# Editing a minibinder against a lipoate protein ligase domain

The target was the lipoate protein ligase C-terminal domain-containing protein from Pseudoramibacter alactolyticus.

Target sequence: MGPFKKFLGGNGFTRSEPTVEELAGIARLKKEKYDRWEWNFGKSPKFEFQQKKYWDGGILEVRLNVENGFLKDLHFYGDFLSTKPVSEVSAQLIGIPYKRQACEARFEPLDIPAYFGTISKKEILQTMFE

Starting binder: DPFARPRRLYLAQRNPDDLPPDSPVRLEVEQRSPDRVRGTLVYTDRRGRTRRRPVPTDARLWSEKRPFRLERGADGGIYLDLV

Computed backbone of the complex, before any changes:
């Protein structure tokens, strides 16, 4: 892809869509840059994180925004059936630190099956952080 | 306890990039046997294609004798009001 720039020390130019694996790698790099930015400058930039996982209980997709180290926005999507809307879980998490332990603590009193069916707390946290 | 049965079920929302929150949806439910139910969510995606997606169903919550109303909430959620 784009071989002409190779001889001049540049990357080739390409118009192709990124693969799923390339998009995942870009998301990880954005998260790593965000962590370095907060440490180095004392002011958190904004970042978005989006991930979809296929679990035994169904598809779970998360889309979230972080600002100053805190969850600003959080959406759960998927194909599971529940008796309570996942937006209530999102509301519990808005405004807390974007940290696995903070989210896990907020999950502890929740009836996870009522919101996510057979998708477990562990699987939800993996979708949000891994 | 009969009061433990929910009057409303939530079908998890599809990503709005694929299913706009104001797009109409249908749920087709077929009871194949007393303990087997098939549910299919039918909608038009953002690219204009008709999509048919299976949904988890539970015969304890669904039957030919329990009518329902399908609604989209202001949050874009898909709700079944069970009568």
């Amino acid at each position: 892809m784009g071989p002409f720039k190779k001889f001049l020390g540049g990357n080739g130019f390409t118009r192709s869509e990124p693969t799923v694996e390339e998009l995942a790698g870009i998301a990880r790099l954005k998260k790593e840059k965000y962590d370095r930015w907060e440490w180095n400058f004392g002011k958190s930039p904004k970042f978005e994180f989006q991930q979809k996982k296929y679990w035994d209980g169904g598809i779970l997709e998360v889309r979230l925004n972080v600002e100053n180290g805190f969850l600003k926005d959080l959406h759960f999507y998927g194909d599971f059936l529940s008796t309570k809307p996942v937006s209530e879980v999102s509301a519990q998490l808005i405004g807390i630190p974007y940290k696995r332990q903070a989210c896990e603590a907020r999950f502890e009193p929740l009836d996870i099956p009522a919101y996510f069916g057979t998708i477990s707390k562990k699987e939800i946290l993996q979708t949000m952080f891994e | 306890d009969p009061f433990a049965r929910p009057r409303r079920l939530y079908l998890a929302q599809r990503n709005p990039d694929d299913l706009p929150p104001d797009s109409p949806v249908r749920l087709e439910v077929e009871q194949r046997s007393p303990d087997r139910v098939r549910g299919t969510l039918v909608y038009t995606d953002r690219r204009g294609r008709t999509r048919r997606r299976p949904v988890p169903t539970d015969a304890r919550l669904w039957s030919e004798k329990r009518p329902f109303r399908l609604e989209r909430g202001a949050d874009g959620g898909i709700y079944l009001d069970l009568v």

All structures and outcomes here were computed, and none was measured experimentally.

## Step 1

The binder's edits were proline 16 to isoleucine, proline 56 to isoleucine and leucine 80 to valine. Pro16 had rested on target Tyr77 and Pro56 on target Leu81, while Leu80 had no lasting contact.

The variant ranked higher and became the template, the best design so far and the basis for further edits. The binder shifted, and Ile16 left Tyr77. Ile56 packed against target Gly57, Asp79 and Phe80 and formed backbone hydrogen bonds with Asp79 and Leu81. Proline lacks an amide hydrogen, so replacing it plausibly allowed this strand pairing.

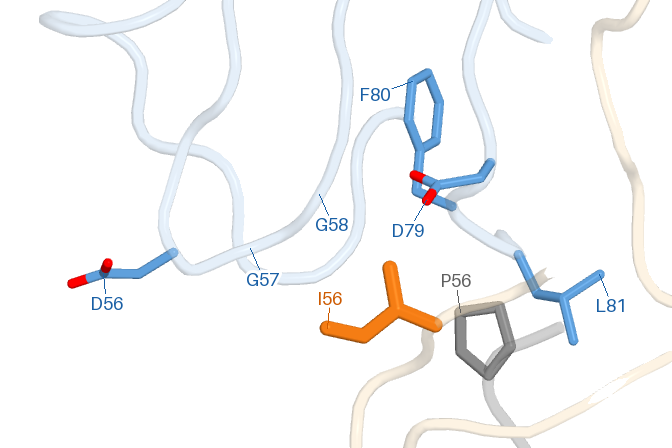
Proline 56 to isoleucine near target Gly57, Asp79, Phe80 and Leu81, with the old side chain gray, the new one orange and the target blue. Here and below, any dashes link polar atoms that lie close in one sampled model; the discussion ignores those that don't recur across predictions.

## Step 2

This step changed proline 6 to glycine, tyrosine 10 to alanine and arginine 14 to glutamate. Pro6 had touched target Thr83. Tyr10 had paired its backbone with target Ser82 and lain across Thr83, Lys84 and Pro85. Arg14 had formed a salt bridge with target Glu61, close to Tyr77 and the like-charged Arg63.

Predicted affinity was far lower, with no reliable binding mode. Losing the ring and placing an acid beside Glu61 could both have contributed.

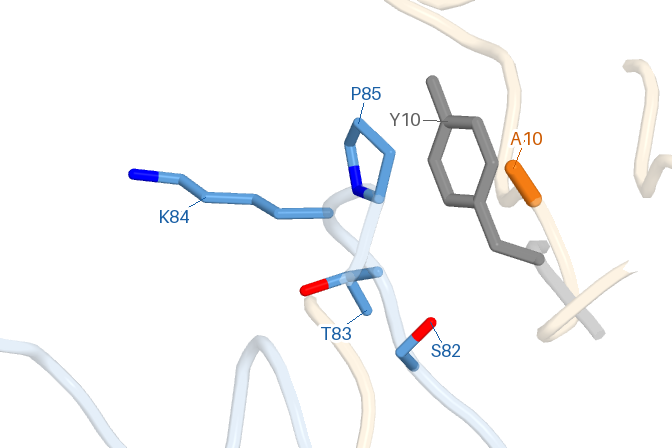
Tyrosine 10 to alanine beside target Ser82 through Pro85.

## Step 3

Proline 2 to valine accompanied arginine 8 to phenylalanine. Pro2 had a backbone-mediated hydrogen bond with target Thr83, and Arg8 had grazed target Ser82.

The pair was predicted to be strongly deleterious, and the binder's placement became uncertain. Such light contacts did not explain the loss.

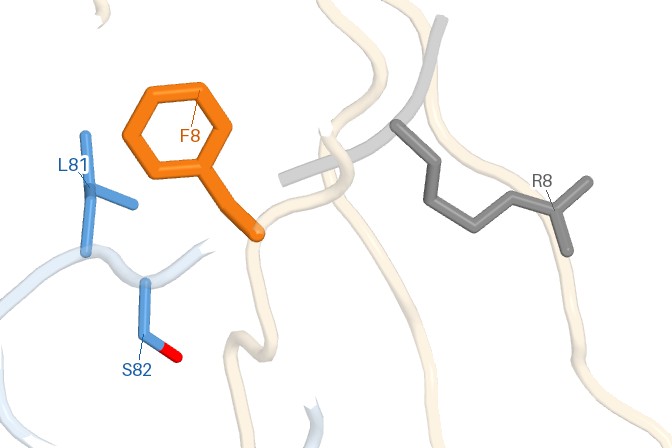
Arginine 8 to phenylalanine, overlaid on the template near target Leu81 and Ser82.

## Step 4

The edits were tyrosine 10 to phenylalanine and leucine 11 to isoleucine. Tyr10 had covered target Thr83 through Pro85, and Leu11 had packed against target Asp79 and Leu81.

Although conservative, they ranked far lower and gave no dependable complex. The missing hydroxyl or the altered branching may have mattered.

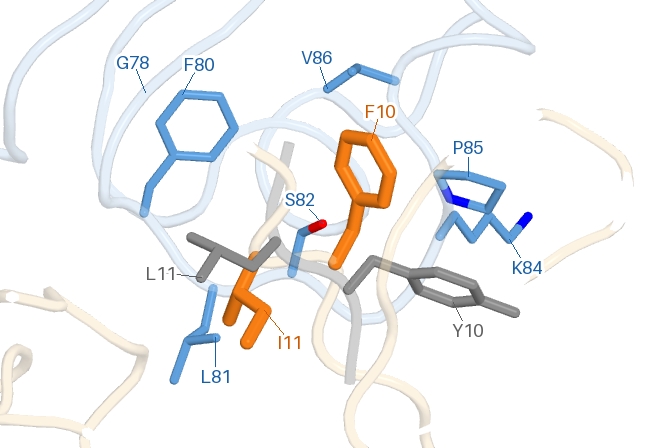
Tyrosine 10 to phenylalanine and leucine 11 to isoleucine, overlaid on the template near target Leu81, Ser82 and Pro85.

## Step 5

Next came valine 55 to methionine, threonine 57 to tryptophan and leucine 61 to threonine. Val55 and Thr57 had both leaned on target Leu81, and the helical Leu61 on target Thr83.

These edits were expected to reduce affinity sharply, and no convincing arrangement emerged. Larger side chains may have crowded Leu81.

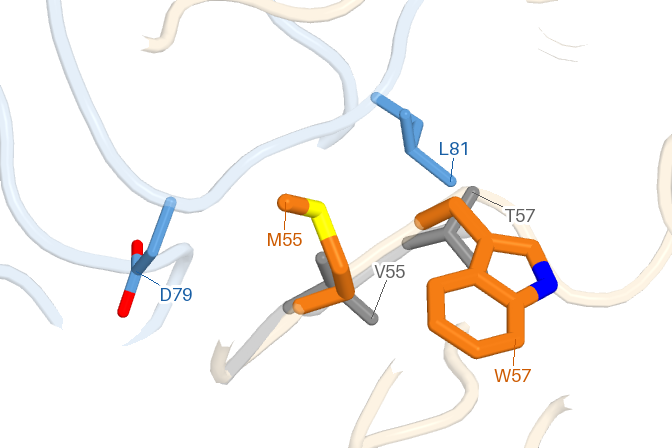
Valine 55 to methionine and threonine 57 to tryptophan near target Asp79 and Leu81.

## Step 6

This step combined proline 2 to histidine with aspartate 58 to tyrosine. Pro2 had hydrogen-bonded with target Thr83, and Asp58 had sat against target Thr118.

The variant ranked much lower and could not be placed reliably. Perhaps the ring fitted poorly beside Thr118, or the binder's N-terminal loop needed proline's rigidity.

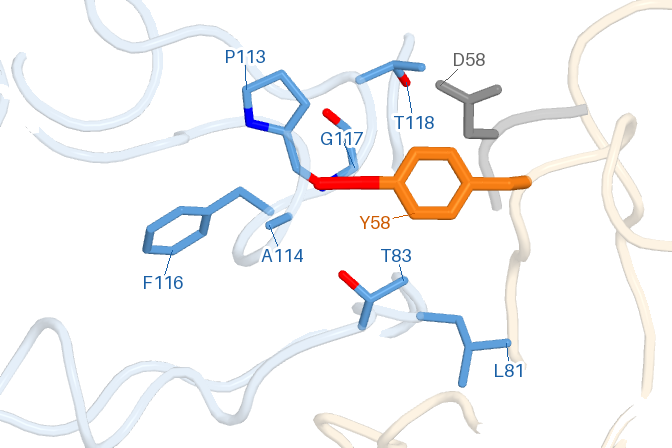
Aspartate 58 to tyrosine near target Leu81, Gly117 and Thr118.

## Step 7

Leucine 9 to glutamate was paired with aspartate 35 to alanine. Leu9 had brushed target Leu81, Ser82 and Thr83, and Asp35 had just reached target Thr118.

The change was predicted to be severely damaging, leaving the complex unresolved. A charge beside the nonpolar Leu81 may have been costly.

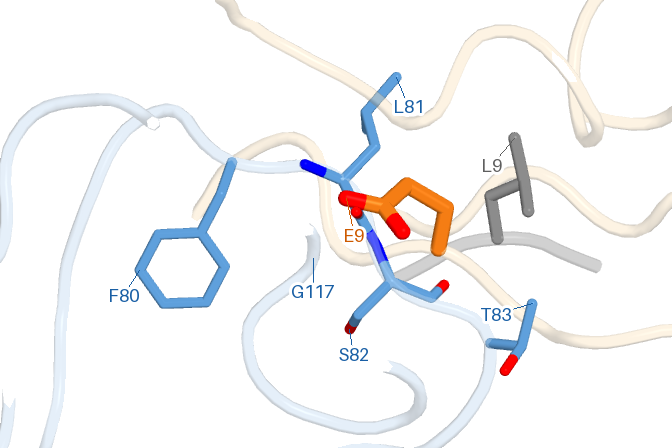
Leucine 9 to glutamate, overlaid on the template near target Leu81, Ser82 and Thr83.

## Step 8

The edits were leucine 9 to glutamine, glutamine 13 to glutamate and tyrosine 79 to asparagine. Leu9 had skimmed target Leu81 through Thr83, Gln13 had hydrogen-bonded to the backbone of target Gly78, and Tyr79 had grazed target Pro85.

Predicted affinity was much lower. Gln9 settled on Ser82, Glu13 lost the hydrogen bond and Asn79 lost contact. Binder Ile56 also left target Phe80. As with glutamate, a polar residue at position 9 may have suited Leu81 poorly.

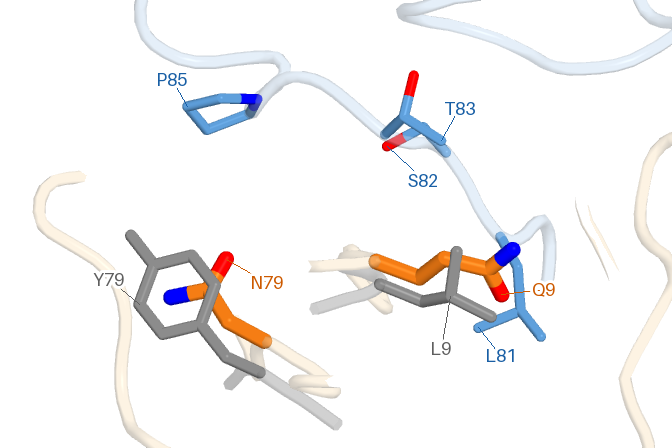
Leucine 9 to glutamine and tyrosine 79 to asparagine near target Leu81, Ser82 and Pro85.

## Step 9

Tyrosine 10 to asparagine came with aspartate 75 to threonine. Tyr10 had lain along target Ser82 through Pro85, and Asp75 had hydrogen-bonded to target Ser87.

This design ranked far below the template, without a trustworthy placement. Asparagine probably could not replace the ring's broad surface, and the Ser87 bond may also have suffered.

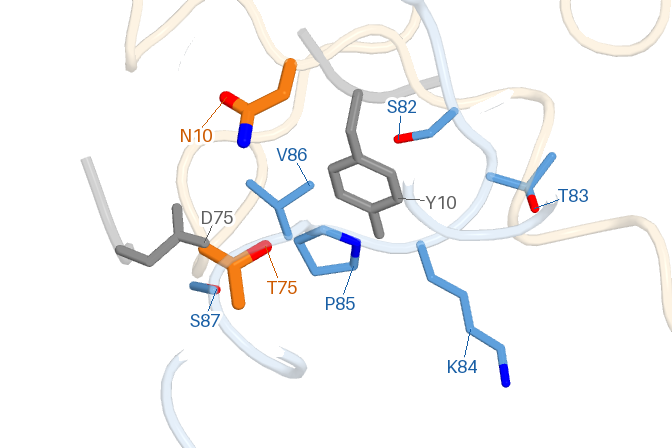
Tyrosine 10 to asparagine and aspartate 75 to threonine, overlaid on the template near target Ser82 through Ser87.

## Step 10

This step tried tyrosine 10 to methionine, arginine 14 to glutamate and valine 55 to tyrosine. The original residues had engaged target Ser82 through Pro85, Glu61 and Leu81, respectively.

The set was predicted to be highly deleterious and yielded no clear binding mode. With three interface positions disturbed together, none could be singled out.

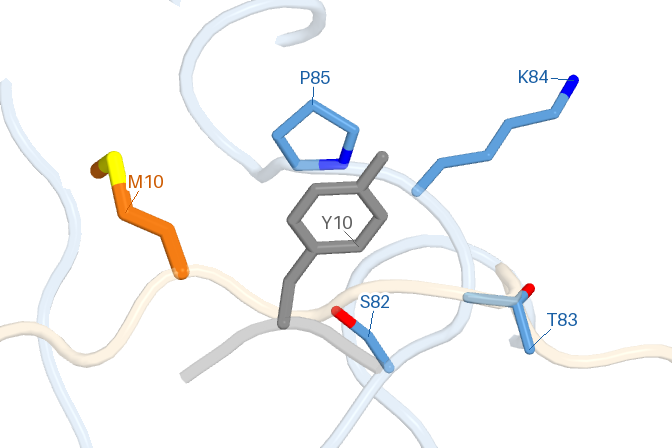
Tyrosine 10 to methionine, overlaid on the template near target Ser82 through Pro85.

## Step 11

The edits were proline 2 to lysine, tyrosine 10 to phenylalanine and proline 54 to tyrosine. Pro2 and Tyr10 had both contacted target Thr83, while Pro54 had lightly met target Asp79.

A large reduction in affinity was expected, and the docking was unreliable. Phenylalanine had now accompanied two losses, hinting at a role for the hydroxyl, although the contacts showed none.

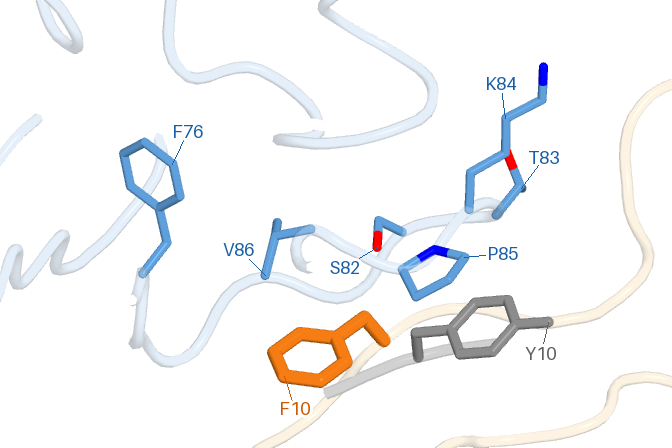
Tyrosine 10 to phenylalanine, overlaid on the template near target Ser82 through Val86.

## Step 12

Here the edits were leucine 11 to arginine, aspartate 58 to glutamate and leucine 61 to aspartate. Leu11 had rested on target Asp79 and Leu81, Asp58 on target Thr118, and Leu61 on target Thr83.

The variant ranked far lower, with no credible complex. Charges replacing both leucines likely disrupted nonpolar packing.

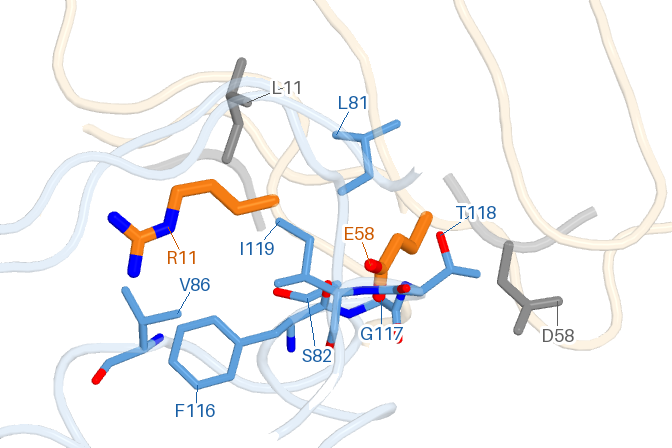
Leucine 11 to arginine and aspartate 58 to glutamate, overlaid on the template near target Leu81 and Thr118.

## Step 13

Valine 25 to alanine was combined with isoleucine 56 to proline. Val25 had no persistent contact, whereas Ile56 had paired its backbone with target Asp79 and Leu81.

The combination was predicted to be very damaging, and the binder found no dependable position. Restoring proline removed a backbone donor, supporting the interpretation of step 1.

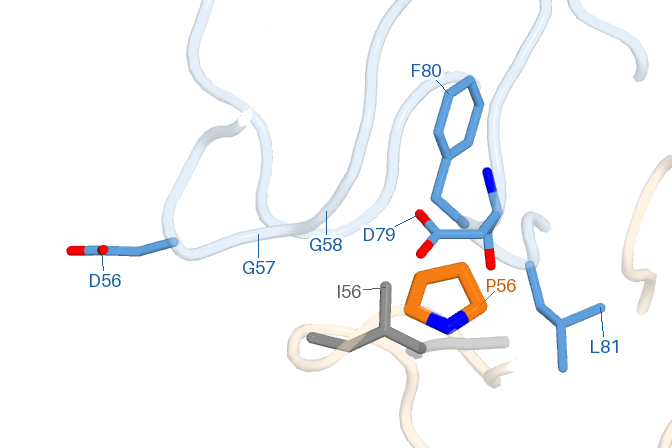
Isoleucine 56 to proline, overlaid on the template near target Asp79, Phe80 and Leu81.

## Step 14

The edits were glutamine 13 to tryptophan, proline 20 to leucine and threonine 57 to isoleucine. Gln13 had hydrogen-bonded to target Gly78, Pro20 had no steady partner, and Thr57 had touched target Leu81.

They were predicted to be beneficial, and the variant became the template. Trp13 only skimmed target Tyr77 through Asp79, but binder Ala12 gained packing on Tyr77, Gly78 and Phe80, while Ile56 lost Phe80. Ile57 stayed on Leu81, plausibly a better nonpolar match than threonine, though no edit was isolated.

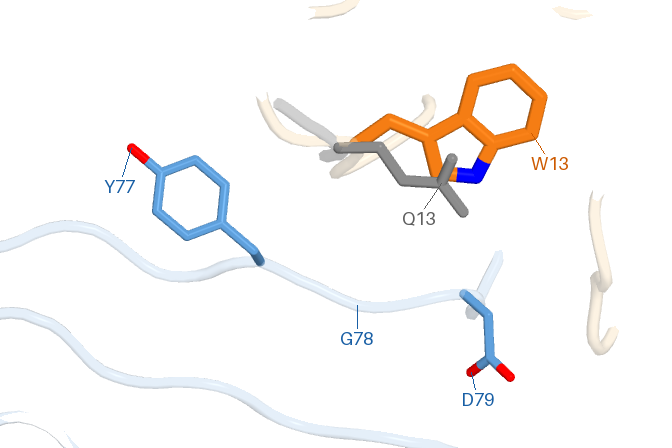
Glutamine 13 to tryptophan beside target Tyr77, Gly78 and Asp79.

## Step 15

Alanine 12 to glutamate accompanied isoleucine 57 to valine. Ala12 had nestled against target Tyr77, Gly78 and Phe80, pairing its backbone with Gly78. Ile57 had packed on target Leu81.

Predicted affinity was far lower. Glu12 kept the backbone bond and Tyr77 and reached target Val86, but lost packing on Gly78 and Phe80. Val57 still touched Leu81. The long, charged glutamate probably suited this snug, nonpolar spot poorly.

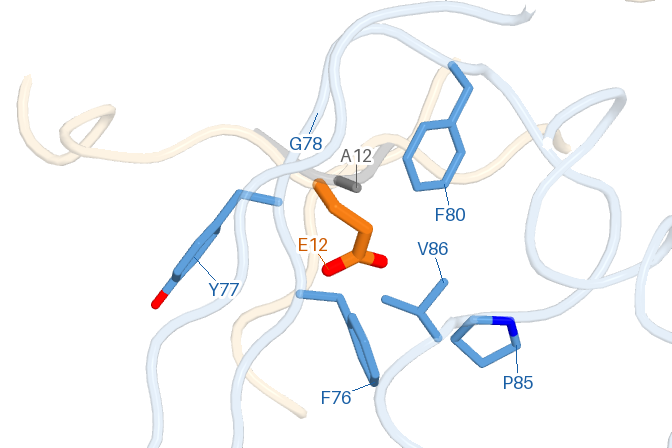
Alanine 12 to glutamate near target Tyr77, Gly78, Phe80 and Val86.

## Step 16

This step changed serine 23 to threonine and isoleucine 78 to valine. Neither binder residue had a lasting target contact.

The edits were expected to enhance affinity and were carried into the template. Both positions stayed off the interface, but binder Leu9 gained packing on target Thr83, Ile56 regained target Phe80, and Ala12 lost packing on target Gly78. Any benefit was presumably indirect.

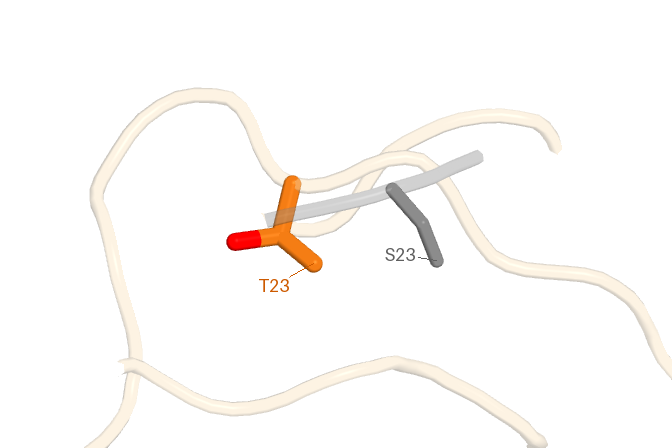
Serine 23 to threonine, with the old binder overlaid on the new pose and no target residue near enough to draw.

## Step 17

The edits were proline 54 to alanine, isoleucine 56 to threonine and proline 67 to glycine. Pro54 had grazed target Asp79, Ile56 had packed on target Gly57, Asp79 and Phe80, and Pro67 had no steady contact.

The variant ranked much lower. Thr56 kept its backbone bonds but packed only on Gly57, while contacts at positions 54 and 67 were unchanged. Strand pairing alone seemed insufficient, though losing the prolines may also have loosened the binder.

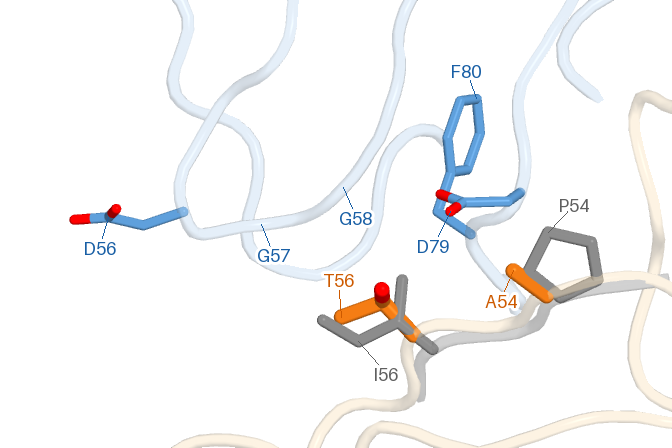
Isoleucine 56 to threonine and proline 54 to alanine near target Gly57, Asp79 and Phe80.

## The best design and what the target wants

The best design came from step 16, retained the edits of steps 1 and 14, and ranked far above the start.

Final binder: DPFARPRRLYLAWRNIDDLLPDTPVRLEVEQRSPDRVRGTLVYTDRRGRTRRRPVIIDARLWSEKRPFRLERGADGGVYVDLV

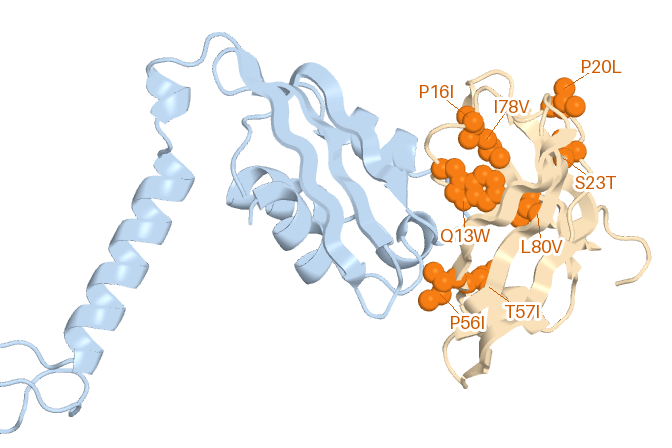
The final complex, with the target pale blue, the binder pale orange and side chains changed from the start as orange spheres.

Because edits came in groups, individual preferences remained inferences. The predictions favored backbone pairing with target Gly78, Asp79, Leu81 and Ser82 through binder positions 10, 12 and 56. Around target Leu81 they favored aliphatic side chains: the binder's Leu9, Leu11, Val55, Ile56 and Ile57.

They also favored binder Tyr10 across target Thr83 through Pro85, Leu61 on Thr83, a small Ala12 against Tyr77 and Phe80, and a positive Arg14 opposite Glu61. Binder Arg36 and Arg38, never edited, added hydrogen bonds to target Thr118 and the Asp56 backbone, respectively.

The predictions argued against proline or threonine at binder position 56, aromatic bulk at 55 or 57, polar or charged residues at 9, 11, 12 or 61, an acid at 14, and every tested replacement of Pro2 or Tyr10.